# Mutating a minibinder against a bacterial CSD domain-containing protein

The target is a bacterial CSD domain-containing protein.

Target sequence: MRENGTIKFFNHDRGFGFITPENGSKDVFVHITAFEQAGIGTPVEGAKISFVAEDDRRGRGKQAAQLELL

Starting minibinder sequence: SEEILNKIEIVSMRYVVEKVGDWLEKQVEKGKITEEEAEDAVFFIGEKFYYKIDDALKKLDFDKLGEILDEKNMKKEREKLLKEYKKLKAQ

A model of the two together, with the target as the first chain:
Amino acid sequence: MRENGTIKFFNHDRGFGFITPENGSKDVFVHITAFEQAGIGTPVEGAKISFVAEDDRRGRGKQAAQLELL
Amino acid sequence: SEEILNKIEIVSMRYVVEKVGDWLEKQVEKGKITEEEAEDAVFFIGEKFYYKIDDALKKLDFDKLGEILDEKNMKKEREKLLKEYKKLKAQ
């Protein structure tokens, strides 16, 4: 299920950040490899982005995947 | 305003991630975790801190935010969270 959101925070040294979904749901974790896999550049805070929230194998959280710049 | 609260949240998380990352690097140097584990653990620990900070800011509870960001409290919490990470990884 594809969602739209905004990059709220991204730490380039550690390679992760959070996306705030437009629908008001809980912020979703995003790893730098998701940007690499999508072939898009280093994220800028505040950028509008489309994503799919996928389950993280390591825990209960979800990660953003299949990123597209809006 | 919401803009100011968002900035406080971003600055708070930048501080947390820096401190947690530096601490995890020391755990690698001590042989307590591998580099791969530390890289993964920073995401787990960072996520847990993020939700604590976000909840405090949504409630405008700046005393709680101060408690979360206190260096002694952060140390205790990241040690606890690393143990939780290891339990989850062992499953």

All structures and outcomes here are computed predictions about the binding interface, not measurements.

1. Does N6→D sacrifice binding strength? No, predicted strength is preserved. In the starting design, our first baseline, N6 on the binder's first helix only grazes the target's K8. Aspartate rests against that lysine and forms a salt bridge, while binder Y51 gains contact with target D27. The charges match, but the cost of shedding water may cancel their attraction. The baseline stays.

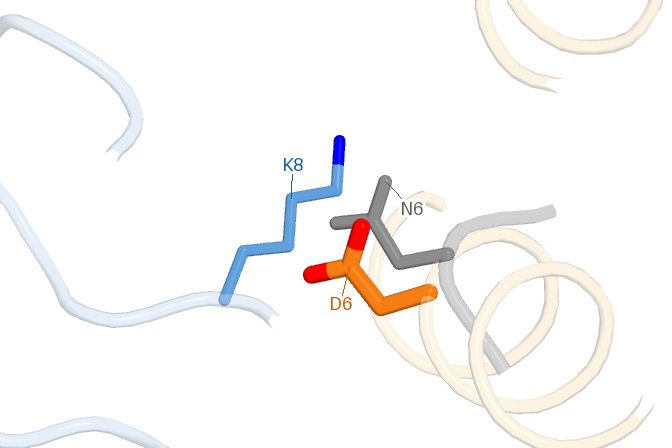
N6→D beside target K8, with the old side chain in gray, the new one in orange and target residues in blue. Throughout, dashed lines are the polar contacts of just the one model drawn; the text counts only contacts that most of the models share.

2. What's the effect of G21→A on binding? Neutral, the prediction says. G21, on helix 1, hydrogen-bonds through its backbone to the target's R14. Alanine adds a methyl group and lies against that arginine instead. Swapping a polar interaction for a little packing seems an even trade, and glycine remains.

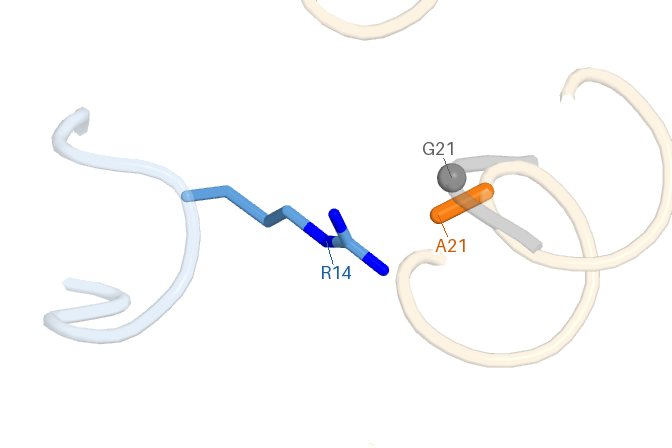
G21→A and the target's R14.

3. Could E47→M give the binder a tighter hold? No, the modelled hold stays similar. E47, on helix 2, leans on the target's F18, whereas the flexible, nonpolar methionine reaches target F29 and R60. Binder N6, I10 and F43 also pick up contacts with target K8, F9 and R60, respectively. The added contact brings no clear benefit, so the mutation is left behind.

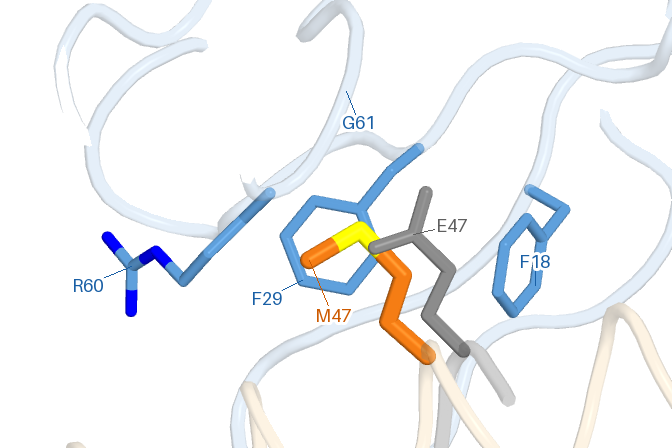
E47→M among target F18, F29 and R60.

4. Is V42→I expected to increase affinity? No, essentially no change is expected. V42, on helix 2, sits against the target's R14. Isoleucine is larger but loses that contact and only skims target F16. Both side chains branch close to the backbone, which may limit where the extra carbon can go. The baseline is unchanged.

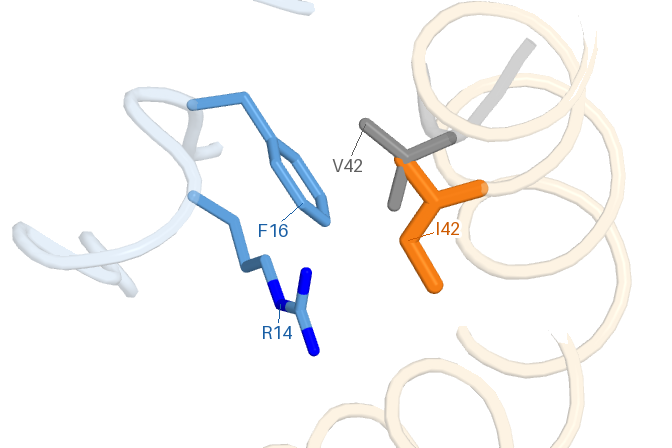
V42→I near target R14 and F16.

5. Do V42→L and F43→E make the binder stick better? Yes, predicted binding improves greatly. On helix 2, L42 keeps valine's contact with target R14. F43 lies against the target's F16, F29 and H31; glutamate still meets both phenylalanines, but now hydrogen-bonds to H31 and forms a salt bridge with target R58. Binder E47 gains target F29 and binder Y51 gains target D27, while binder V17 loses target F16. Glutamate plausibly suits an aromatic patch with a polar, positive rim, though this trial cannot divide the credit. Both mutations enter the baseline.

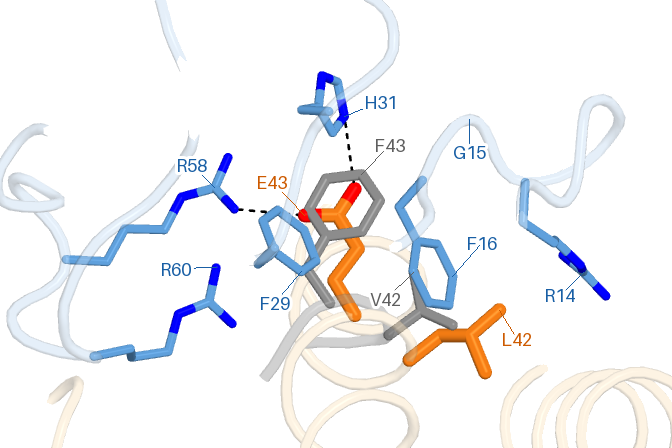
V42→L and F43→E with target R14, F16, F29, H31, R58 and R60.

6. Does V17→Y sacrifice binding strength? Yes, a great deal of predicted strength is lost. V17, on helix 1, nestles against the target's R14. With tyrosine there, the binder cannot be placed reliably on the target, so there are no new contacts to interpret. One possibility is that the ring is too bulky for a site that accommodates valine. V17 stays.

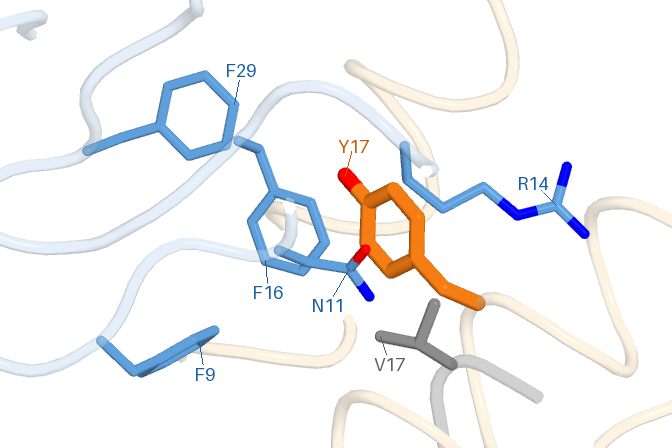
V17→Y with target F9, N11, R14, F16 and F29.

7. What's the effect of M13→V together with E25→Q? Negative, and strongly so in the prediction. Both positions are on helix 1. The shorter valine still touches target F9, as methionine does, but neutral glutamine gives up E25's salt bridge to target R14 and finds no lasting partner. Binder I10 also parts from target E45. Lost charge pairing, a poorer fit against the ring, or both could be responsible. Neither mutation is kept.

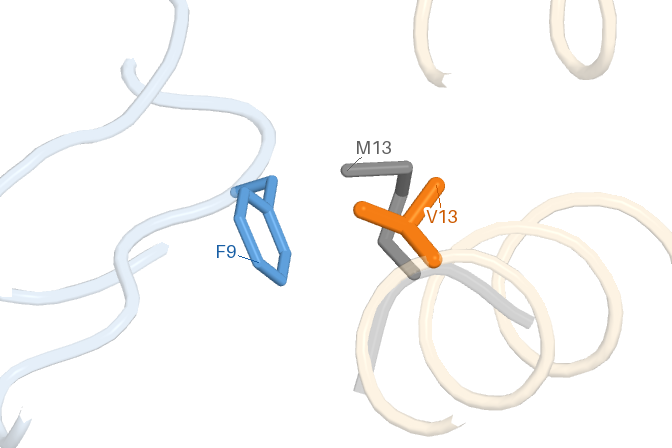
M13→V beside the target's F9.

8. Could D40→L and Y51→W tighten the binder's hold? No, the computed hold is looser. On helix 2, D40 forms salt bridges with target R58 and R60, while leucine manages only a backbone hydrogen bond to R60. Tryptophan keeps Y51's contacts with target K26 and D27 and adds F18, but loses the hydrogen bond to D27's backbone. Binder F44 and E47 also lose target R60 and F29, respectively, though binder I10 gains target K8. Extra nonpolar bulk apparently fails to repay these losses, and the baseline stands.

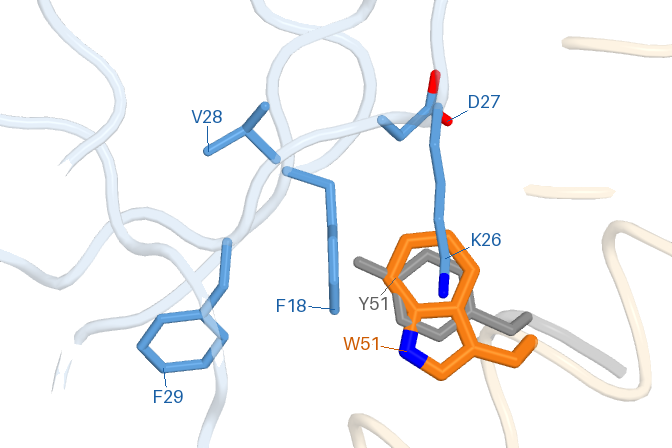
Y51→W with target F18, K26, D27 and F29.

9. Is D54→I expected to raise affinity? No, a decrease is expected. D54, on helix 2, forms a salt bridge with target K8 but also lies near the negatively charged target D27. Isoleucine removes that repulsion and rests against D27, and binder N6 gains a hydrogen bond to K8. The salt bridge seems to be worth more than these compensations, so D54 stays.

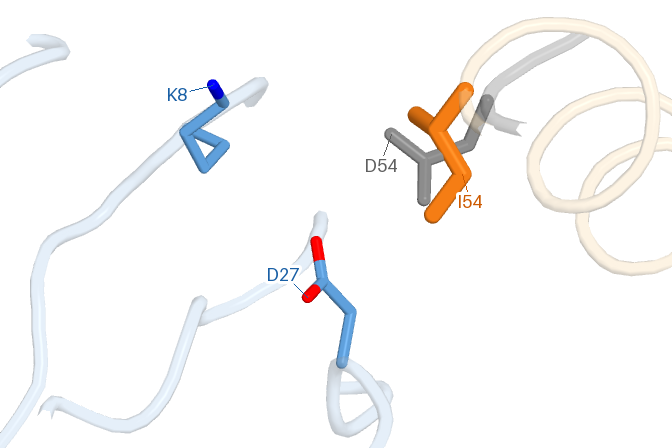
D54→I with the target's K8 and D27.

10. Does the binder stick better with N6→W and M13→I? No, predicted binding gets worse. On helix 1, tryptophan keeps N6's contact with target K8 and extends to target T6, while isoleucine takes over methionine's contact with target F9. Binder E9 now sits near the like-charged target D27. That repulsion, or a branched residue fitting less well at position 13, might explain the drop, but neither mutation is tested alone. Both are set aside.

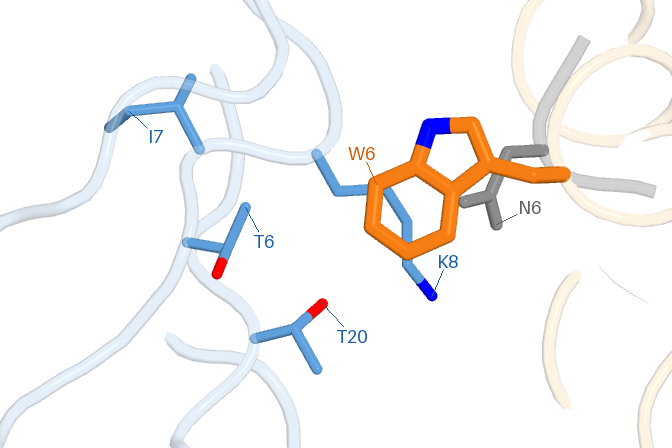
N6→W near target T6, I7, K8 and T20.

11. Does D22→K cost binding strength? No, predicted strength improves. This helix 1 position makes only glancing contact with the target's R14, whether it holds aspartate or lysine. The direct contacts do not explain why reversing the charge helps. K22 joins the baseline.

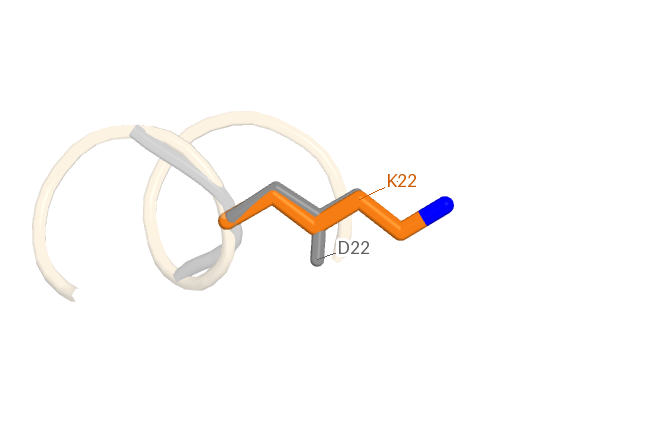
D22→K on the binder, with no target residue close enough to be drawn.

12. What's the effect of the binder mutation R14→N? Positive, according to the prediction. The binder's own R14, on helix 1, merely brushes target F9. The shorter asparagine makes a hydrogen bond with target N11, on a strand. A compact amide with a definite partner probably serves better here than a long, charged side chain without one. N14 is carried forward.

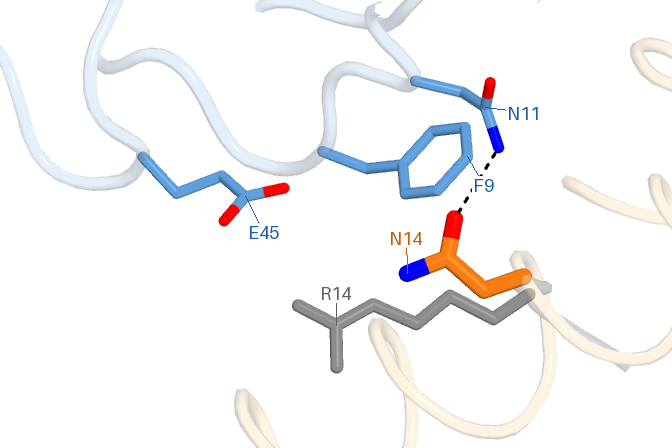
Binder R14→N with target F9, N11 and E45.

13. Could V17→Y paired with F44→W give a tighter hold? No, the predicted hold is much looser. Tyrosine on helix 1 meets target F16 in place of valine's contact with target R14. Tryptophan on helix 2 lies against target R60, just as F44 does. Binder D40 gains contact with target R58, but binder N6 and Y51 lose packing against target K8 and D27, respectively. Because V17→Y alone does badly in trial 6, it is the likelier cause. Neither mutation is adopted.

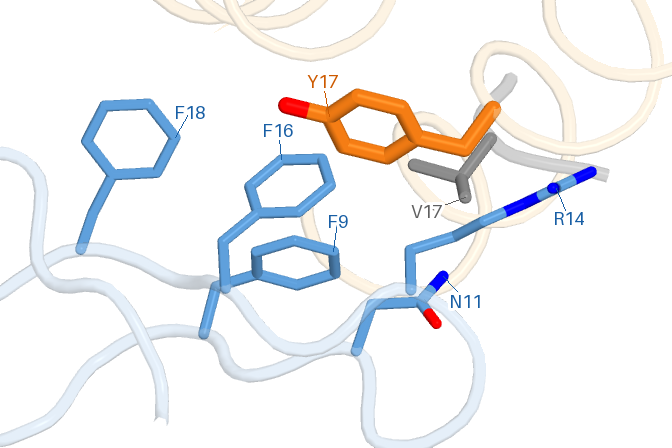
V17→Y with target F9, N11, R14, F16 and F18.

14. Should we expect higher affinity from Y50→I? No, a large decrease is expected. Y50, on helix 2, presses against the target's F18 and D27 and hydrogen-bonds to D27. Isoleucine touches target F9 and F18 but loses D27 entirely. Binder N14 and Y51 gain target F9 and F18, respectively, while binder N6 loses target K8. Hydrophobic contact alone seems a poor substitute for tyrosine's flat ring and polar tip. The baseline keeps Y50.

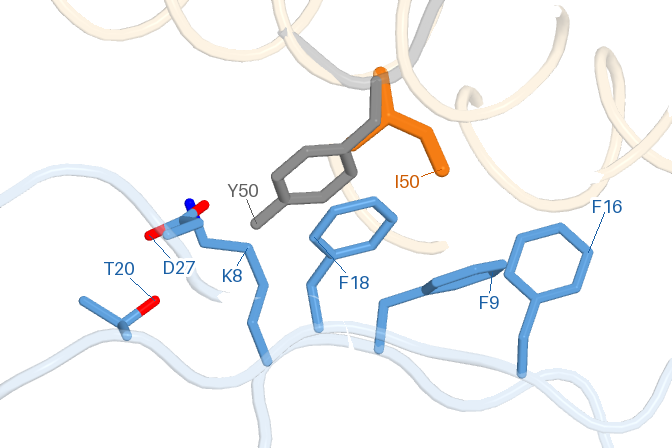
Y50→I among target K8, F9, F16, F18 and D27.

15. Does Y50→F help the binder stick? No, it makes modelled binding worse. Phenylalanine is tyrosine without the hydroxyl: it keeps the contacts with target F18 and D27 and adds K8, but cannot make the hydrogen bond to D27. Binder N6 again loses target K8. The drop is smaller than with isoleucine, suggesting that ring and hydroxyl each contribute. Tyrosine remains.

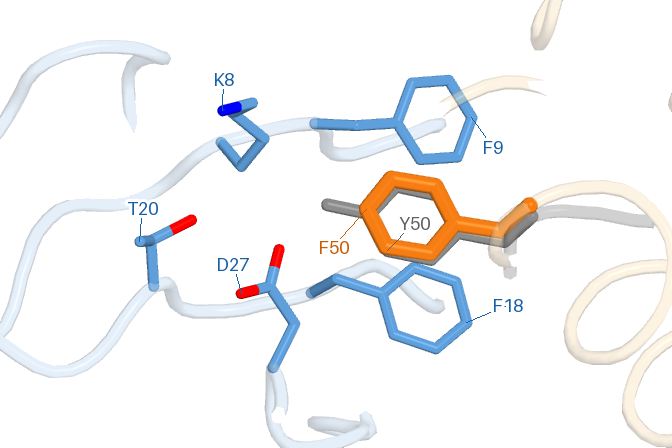
Y50→F among target K8, F9, F18, T20 and D27.

16. Do E9→L and I10→R sacrifice binding strength? No, computed strength improves. On helix 1, leucine gives up E9's salt bridge with target K8 but stays in contact with it. Where I10 simply touches target E45, arginine adds a salt bridge to it, lies along target F9 and hydrogen-bonds to the backbone of target K8. The pair comes out ahead even though binder K58 now sits near the like-charged target K8. Arginine's long stem and charged tip offer a plausible reason, but the mutations are not tested separately. Both enter the baseline.

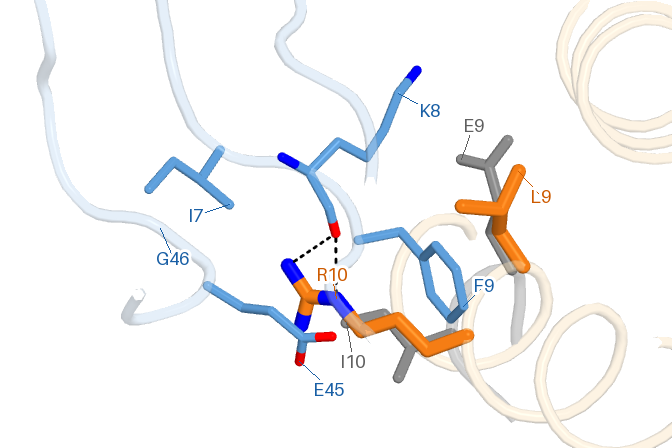
E9→L and I10→R with target I7, K8, F9, E45 and G46.

17. What does E47→M do to binding on this baseline? The predicted effect is neutral. This time methionine rests on target F18, the same ring that glutamate touches. Together with trial 3, this suggests that the helix 2 position has little need for its negative charge. E47 stays.

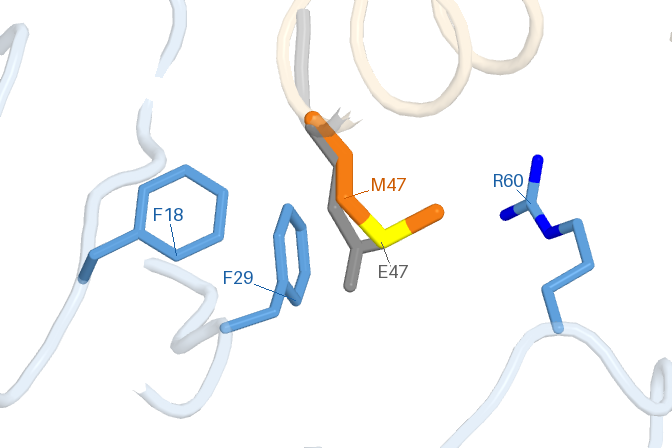
E47→M beside target F18, F29 and R60.

18. Could N6→E and Y50→E give the binder a firmer hold? No, a far looser hold is predicted. In the baseline, N6 on helix 1 touches target K8, and Y50 on helix 2 engages target F18 and D27. The variant has no dependable bound arrangement, so its contacts are unknown. Removing the ring and putting an acid near D27 would plausibly hurt, in line with the other Y50 mutations, though N6→E may also contribute. Neither is kept.

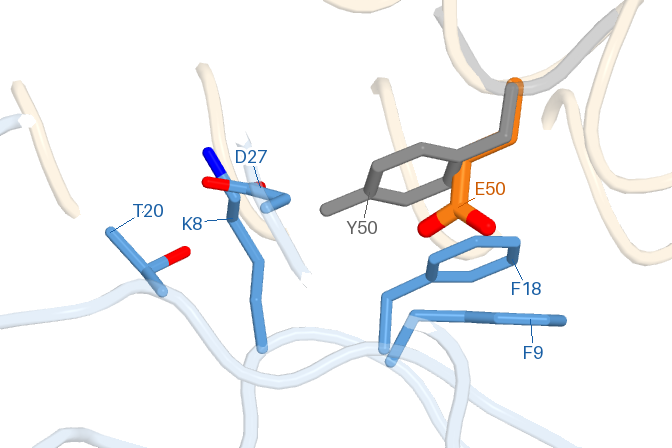
Y50→E, with the variant laid onto the earlier design's pose, near target K8, F9, F18, T20 and D27.

19. Are D40→N and E47→K expected to increase affinity? No, little change is expected. On helix 2, asparagine loses D40's salt bridge to target R60 and scarcely reaches that residue. Lysine keeps E47's contact with target F18 and adds a hydrogen bond to R60's backbone, while binder E39 loses its salt bridge with target R14. The gains and losses may offset one another, or each may matter little. The baseline is retained.

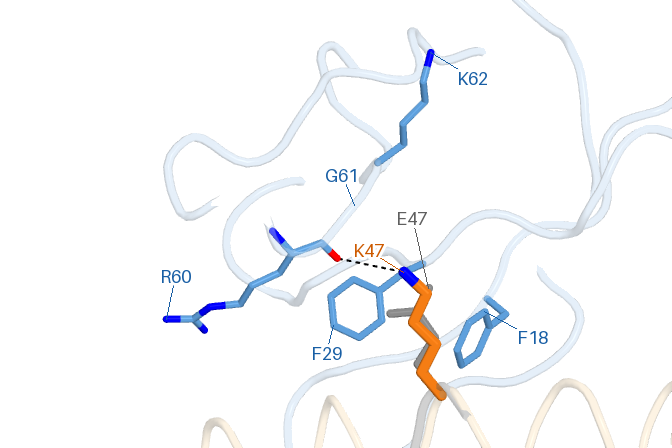
E47→K with target F18, F29, R60, G61 and K62.

The best design overall is the baseline from trial 16, which carries E9→L, I10→R, R14→N, D22→K, V42→L and F43→E. It is predicted to bind far better than the start, and its interface is modelled with confidence.

Final sequence: SEEILNKILRVSMNYVVEKVGKWLEKQVEKGKITEEEAEDALEFIGEKFYYKIDDALKKLDFDKLGEILDEKNMKKEREKLLKEYKKLKAQ

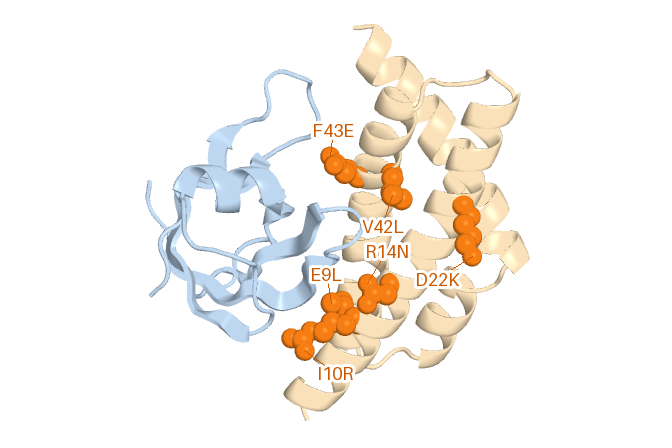
The whole final complex, with the target in pale blue, the binder in pale orange and side chains that differ from the start as orange spheres.

So what does this target want from a binder? The predictions favor covering its strand aromatics, F9, F16, F18 and F29, with side chains that also satisfy nearby polar groups. The clearest case is binder Y50, with its ring against target F18 and its hydroxyl bonded to target D27. Binder E43 likewise covers target F16 and F29 while bonding to H31 and, in the final complex, R60. Binder R10 spans target F9 and E45. Those two arrive alongside L42 and L9, respectively, so the evidence supports each as part of a pair.

Around them, the predictions favor a compact valine at binder position 17, an asparagine at 14 to meet target N11, and an aspartate at 54 to pair with target K8. Lysine at 22 is favored too, for unclear reasons. Binder M13, E25 and Y51 look worth keeping, though they are only changed in combination. Position 47 is more forgiving, accepting methionine alone or lysine alongside N40.

The predictions argue against a bulky ring at binder position 17, against removing the ring or hydroxyl at 50, and against trading the salt bridge at 54 for nonpolar contact. They favor matching each side chain's shape and polarity to its partners over simply touching more of the target.